Mutating a minibinder against a ferroxidase from Neoptera

Target sequence: MKYRLELLRDQLFVASLSRKLSICTGPLYVPAEGIEPVVFEKICSETLESLFEYFEELIDQSPQLKGADITFSDGVLTVALGSNYGTYVINRQTPNKQIWLSSPISGPKRYDLELKNGGYWVYKHDGVSLHNLLQNEISKIVDNVDFKSCAHSVV

Starting binder sequence: QRERIRRTRATIRAILRNIFRFLPRGDDEYDEWLAFAVEIAEKLLKAANTITRRSRRRLLALLRQ

Here is the predicted structure of the unmutated complex.
Amino acid sequence: MKYRLELLRDQLFVASLSRKLSICTGPLYVPAEGIEPVVFEKICSETLESLFEYFEELIDQSPQLKGADITFSDGVLTVALGSNYGTYVINRQTPNKQIWLSSPISGPKRYDLELKNGGYWVYKHDGVSLHNLLQNEISKIVDNVDFKSCAHSVV
Amino acid sequence: QRERIRRTRATIRAILRNIFRFLPRGDDEYDEWLAFAVEIAEKLLKAANTITRRSRRRLLALLRQ
Repeated sequence: MKYRLELLRDQLFVASLSRKLSICTGPLYVPAEGIEPVVFEKICSETLESLFEYFEELIDQSPQLKGADITFSDGVLTVALGSNYGTYVINRQTPNKQIWLSSPISGPKRYDLELKNGGYWVYKHDGVSLHNLLQNEISKIVDNVDFKSCAHSVV
Repeated sequence: QRERIRRTRATIRAILRNIFRFLPRGDDEYDEWLAFAVEIAEKLLKAANTITRRSRRRLLALLRQ
């Protein structure tokens, strides 16, 4: 049964948090990857810059998003789509080597960097990439969305 | 300057809304996501210079709503 393996993964995550808050006897959690900080920063910056530019294009081309506001500063990408659609926040989380997403539709998610195919971002719990989640959710708002055009995308 | 503060508050409110909507109270991730919201606020207000003790207290009050 696959849910027993997912429960074990959740227990390993909890053990990792316990190690942050208290002294542990040793590593109960093995880091998913030994990614060099320089590699993480490069791919993360390229990802967020590409998403920023693509969201700018979508907003400019989409009449139903008139009045939307997008900002990108200090690794924080904020895509305010208005009260009808909500606000996405996508952030570089350097200590964890992750991208963290706050989605108004599906909630908070953490994405790990998978180095295969030049690098892309995956949510461990369901294997769905960051760009695939955005493709599915933003397509419900605007037509002709193609996040495959972004850097480090796997849709 | 005032526009940057306004946008930062809007970003933080959006993160907090999602935390409270999608994460059960007492979830182990809850505090980590609140710390994330504080970190975002500090990043975005850095150009406005110093986060004062009063400004930090007001941000934490937002996190408790």

All structures here came from a model, and every effect on binding was predicted from those modelled interfaces, not measured.

1. The first mutant carried I40V in the binder's second helix, where isoleucine lay against the target's V76 and N91. Computed binding was essentially unchanged, and the starting design remained the parent sequence. The binder moved somewhat, but valine reached the same partners, suggesting that the extra carbon of isoleucine contributed little in this setting.

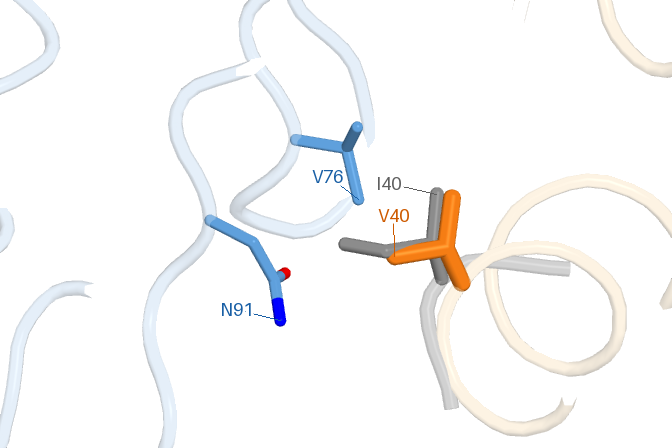
I40V beside target V76 and N91, with the old side chain gray, the new one orange and target residues blue. Throughout, dashed lines are the polar contacts of just the one model drawn; the text goes by what most predictions agree on, which may be fewer bonds.

2. W33Y replaced a second-helix tryptophan that rested on the target's W100, P108 and K109. The mutation was predicted to diminish binding and was dropped. The model could not place this mutant reliably, so why one aromatic ring served less well than the other remained unclear.

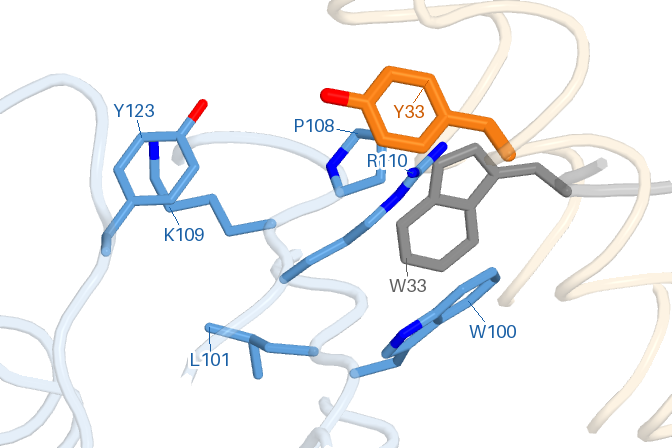
W33Y laid onto the parent's pose, near target W100, P108, K109 and R110.

3. W33N exchanged the same tryptophan, with its contacts to target W100, P108 and K109, for a small amide. Computed binding went up sharply, and this mutant became the parent sequence. Asparagine still touched W100 and P108 and made a hydrogen bond to W100. As the binder resettled, its I15 also reached W100 and its F36 met target Q93 and R110, although its E39 lost a hydrogen bond to Q93. A compact polar residue probably let the binder close around the target's tryptophan.

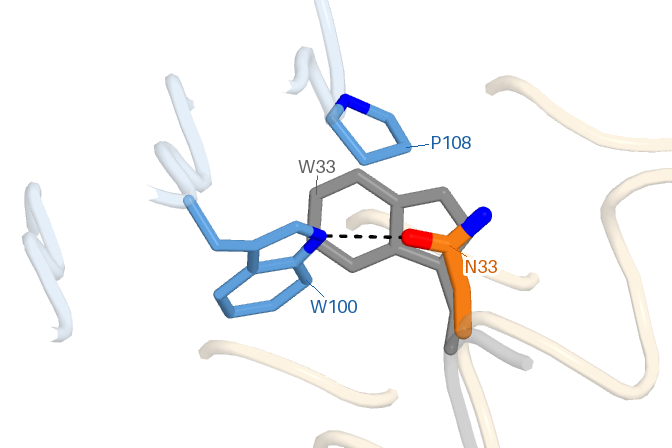
W33N with target W100 and P108.

4. F22W enlarged a first-helix ring that lay along the target loop from P104 to G107. A large drop in binding was predicted, so phenylalanine stayed. Tryptophan kept I105, S106 and G107 but lost P104, perhaps because its wider ring could not follow the loop as closely.

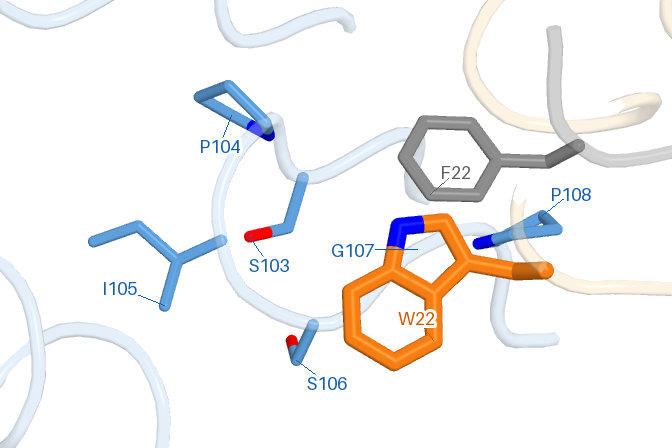
F22W against the target loop from S103 to P108.

5. This mutant combined F36W and L63F. F36, in the second helix, touched target Q93, W100 and R110, while L63, in the third, only grazed target L17. Computed binding held about level, and neither mutation was kept. W36 hydrogen-bonded to target N91 and lay against W100, L101 and S102, while F63 found no lasting partner. Binder E39 regained target Q93, but binder I15 and N33 left W100. Gains and losses may have cancelled, though the pair could not reveal what each mutation did.

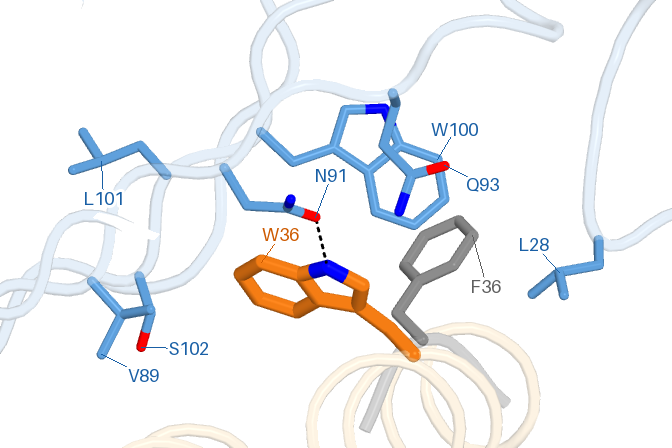
F36W among target N91, Q93, W100, L101 and S102.

6. L16V and R25Y came together. L16, in the first helix, brushed target L17, and the loop residue R25 had no stable partner on the target. The pair was predicted to diminish binding greatly and was discarded. No trustworthy placement emerged, leaving open whether the β-branched valine, which suits helices less well, or the loss of the loop's charge mattered.

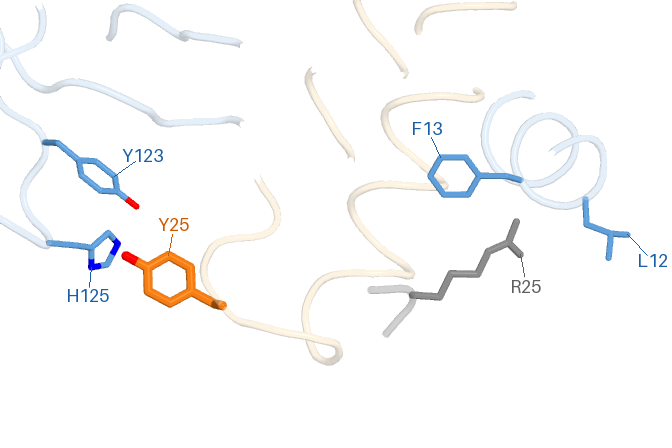
R25Y laid onto the parent's pose, near target L12, F13, Y123 and H125.

7. F36N put an amide in place of the ring that contacted target Q93, W100 and R110. Computed binding went down, and F36 was retained. Asparagine still met Q93 and W100 but no longer R110. An aromatic face can lie against both tryptophan and arginine, and the smaller polar group probably covered too little of this surface.

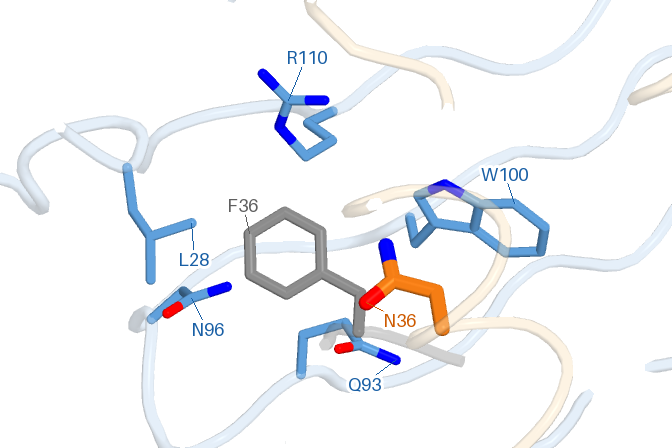
F36N near target Q93, W100 and R110.

8. R21I was paired with I40F. R21, in the first helix, hydrogen-bonded to the backbone of target P104, and I40 by now touched target W100 as well as V76 and N91. Predicted binding fell steeply, and both mutations were rejected. The mutant's position on the target was uncertain. An isoleucine side chain cannot donate a hydrogen bond, and phenylalanine might have crowded its site, but the two effects could not be separated.

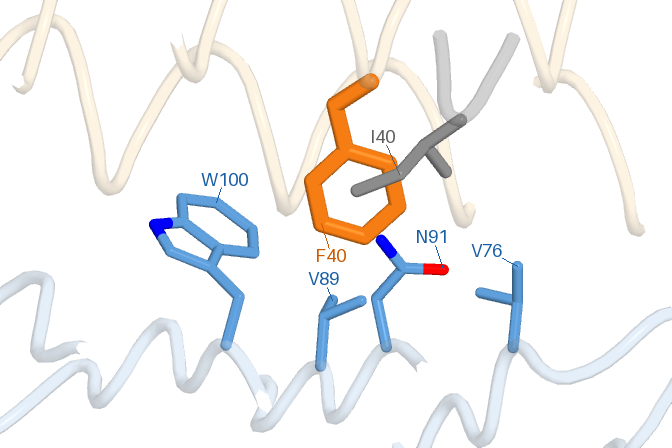
I40F laid onto the parent's pose, among target V76, V89, N91 and W100.

9. L23K introduced a charge in the loop after the first helix, where leucine leaned on target P108. It was predicted to diminish binding and was not adopted. Lysine made no lasting contact. In the altered pose, binder N18 hydrogen-bonded to the backbone of target T87 and binder R25 to target Y123, but these apparently did not repay the loss of a nonpolar partner for the proline.

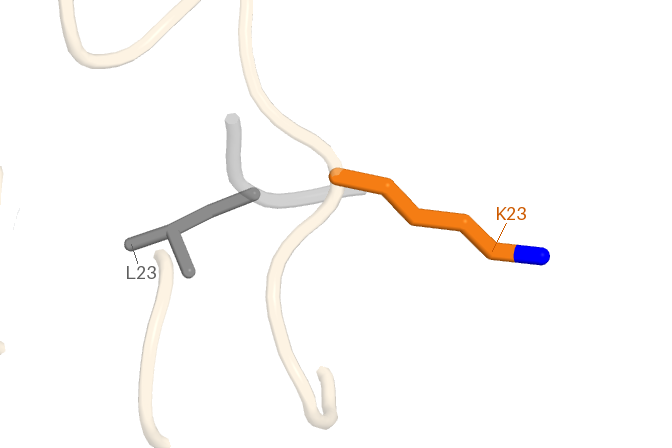
L23K, with no target residue near enough to be shown.

10. F36W was next made alone, again replacing the ring that touched target Q93, W100 and R110. Computed binding went down sharply, and the parent sequence stood. As in mutant 5, tryptophan hydrogen-bonded to target N91 while binder I15 and N33 lost target W100. The larger ring probably disturbed the grouping around W100. L63F seemed to have offset this cost earlier, although the contacts did not show how.

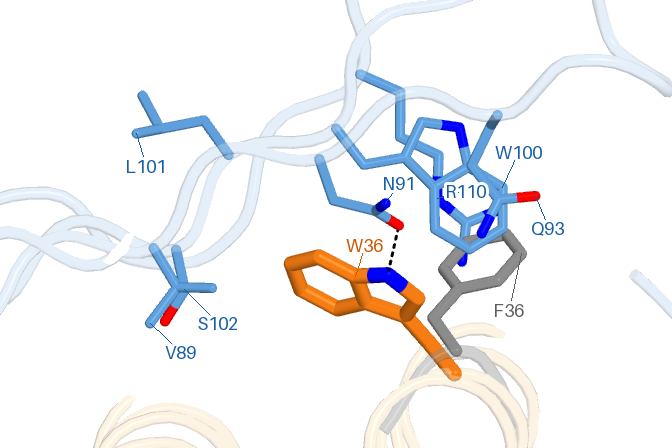
F36W with target N91, W100, L101, S102 and R110.

11. N33M replaced the asparagine that hydrogen-bonded to target W100 and touched P108. The model predicted much weaker binding, so N33 stayed. Methionine touched both residues without the hydrogen bond. Binder I15 and I40 lost W100 and binder F36 lost target R110, despite a new salt bridge from binder E29 to R110. Together with tryptophan and tyrosine, this suggested that position 33 suited a short polar side chain better than a long or bulky one.

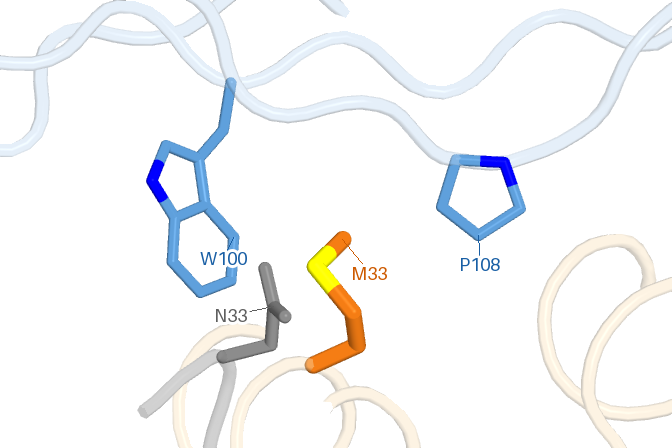
N33M beside target W100 and P108.

12. Y30A removed a second-helix ring that had no consistent contact with the target. Computed binding dropped heavily, and tyrosine was kept. Alanine made no contact either, but the binder moved: its R9 and L16 met target E6 and F13, while its I15 left target W100, its L23 left P108, and its N33 lost the hydrogen bond to W100. Y30 may have supported the binder shape that held those residues in place.

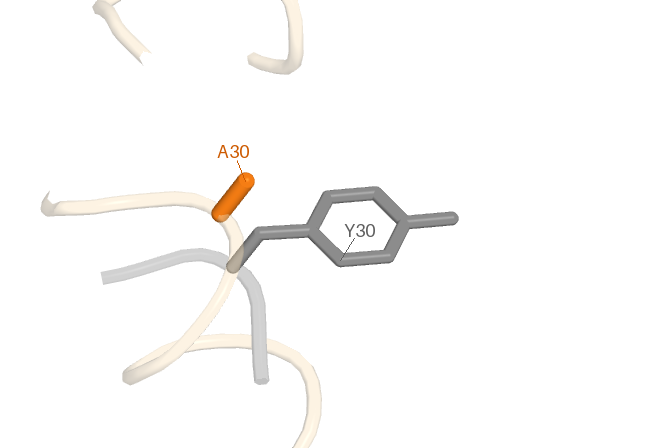
Y30A, with no target residue within drawing range.

13. I40V was repeated in the N33 parent sequence, where isoleucine touched target V76, N91 and W100. This time it was predicted to diminish binding greatly, and it was set aside. Valine held V76 and N91 but fell short of W100. Binder I15 and N33 lost W100 too, with N33 hydrogen-bonding to target R110 instead. The carbon that was dispensable in mutant 1 probably mattered once position 40 reached W100, showing how a mutation's effect can depend on its background.

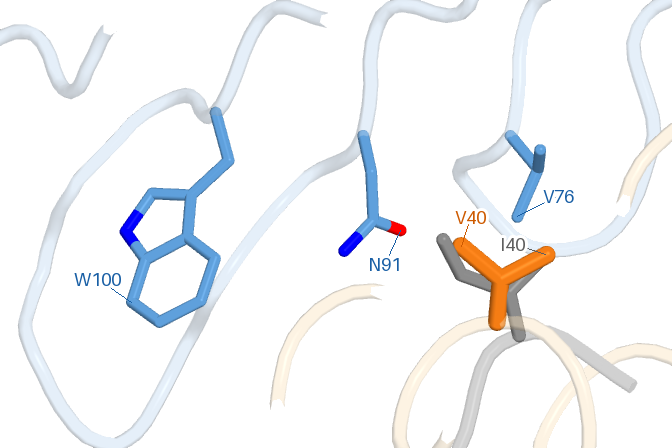
I40V with target V76, N91 and W100.

14. R25L in the loop was combined with L60M in the third helix, two positions without a persistent target contact. Computed binding went far down, and neither was carried forward. The model found no dependable arrangement, so contacts offered no explanation. Mutant 6 had also lost R25, which hinted at a role for that arginine, but it was never changed alone.

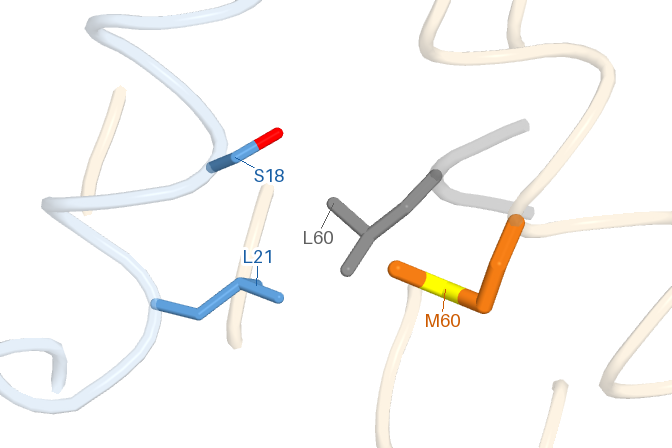
L60M laid onto the parent's pose, near target S18 and L21.

15. N18V altered a first-helix asparagine that hydrogen-bonded to target S102 and the backbone of S103. The mutation was predicted to boost binding and joined W33N in the parent sequence. Valine gave up those bonds and nestled against target S103 and G107 as the binder adjusted. Burying a polar group costs its bonds to water, so a small nonpolar side chain fitting this loop may have been the better trade.

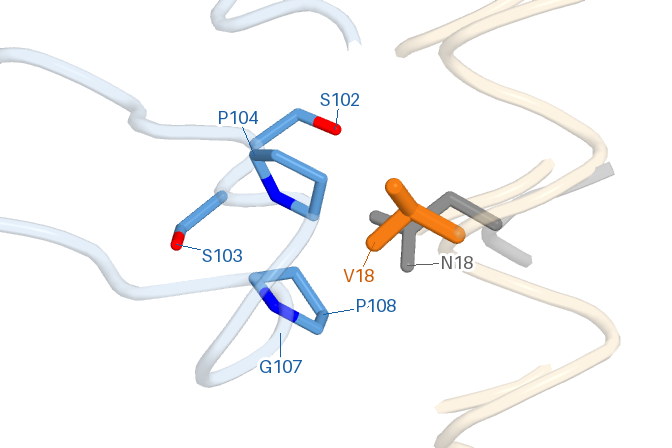
N18V beside target S102, S103, P104, G107 and P108.

16. I5K placed a positive charge early in the first helix, where isoleucine had no regular target partner. Computed binding hardly moved, and I5 remained. Lysine formed a salt bridge with target D10. Binder V38 and T50 gained target L17 and S73, while binder F36 lost a contact with target Y29. The salt bridge probably added little because water competes well for charges at an interface's edge.

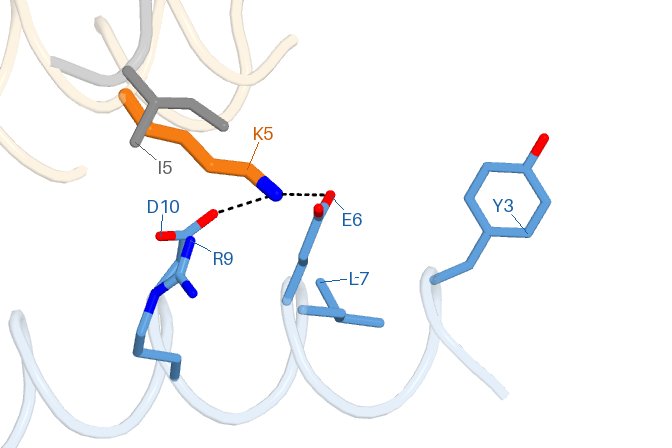
I5K near target E6, R9 and D10.

17. F22N came with L62V. F22 covered target P104 through G107, whereas L62, in the third helix, had no steady partner on the target. The pair was predicted to diminish binding severely and was dropped. No reliable complex was obtained. Losing the ring over the loop was a plausible cause, given the sensitivity seen with F22W, but L62V could have contributed.

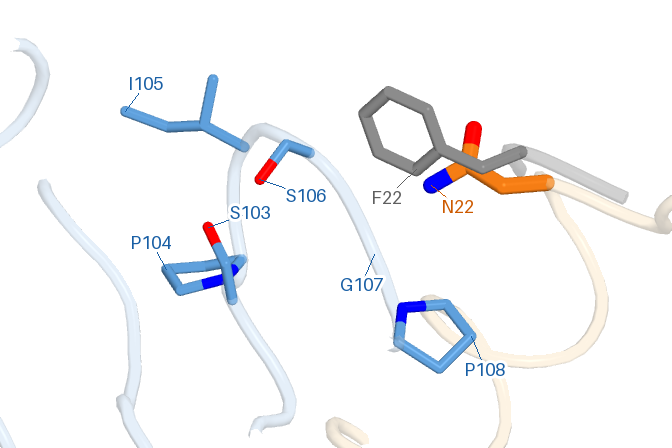
F22N laid out against target residues S103 to P108.

18. D27S and N49G changed two binder loop residues, neither in sustained contact with the target. Computed binding went up, and both entered the parent sequence. The new residues made no lasting contact either, but binder A47 came to rest on target D74 while the side chain of binder K43 eased off it. Glycine may have eased the turn after the second helix, or removing the aspartate's charge may have helped; neither was tested alone.

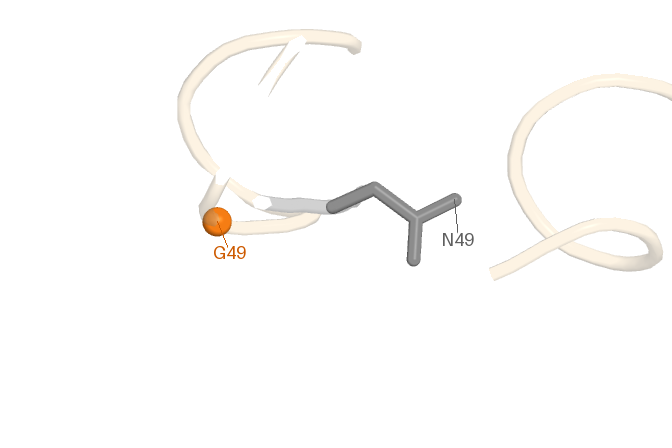
N49G, with no target residue close enough to appear.

The best design overall carried N18V, D27S, W33N and N49G. Its interface was modelled with confidence, and its predicted binding was far stronger than that of the starting design.

Final binder sequence: QRERIRRTRATIRAILRVIFRFLPRGSDEYDENLAFAVEIAEKLLKAAGTITRRSRRRLLALLRQ

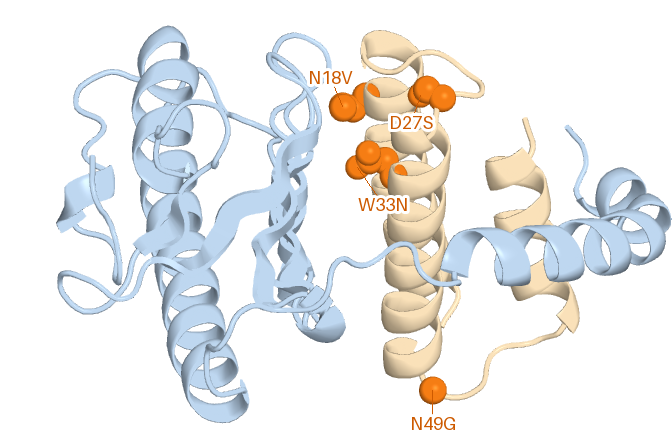
The final complex, with the target pale blue, the binder pale orange and side chains that differ from the start as orange spheres.

The predictions favored a binder gathered around target W100, with a short hydrogen-bonding asparagine at binder position 33, phenylalanine at 36, and isoleucines at 15 and 40. Along the target loop from S103 to P108, they favored nonpolar residues of fitting size: valine at 18, phenylalanine at 22 and leucine at 23. Binder T11 on target T78, R21 on the P104 backbone, E32 on R110 and K43 on N91 supplied polar contacts, though none was tested alone. Away from direct contact, the predictions favored keeping Y30 and taking S27 and G49 as a pair. They argued against long or bulky residues at 33, tryptophan at 22, tryptophan alone or asparagine at 36, lysine at 23, and shortening I40 once it reached W100. New hydrogen bonds or salt bridges did not improve predicted binding when they came at the expense of the fit around W100.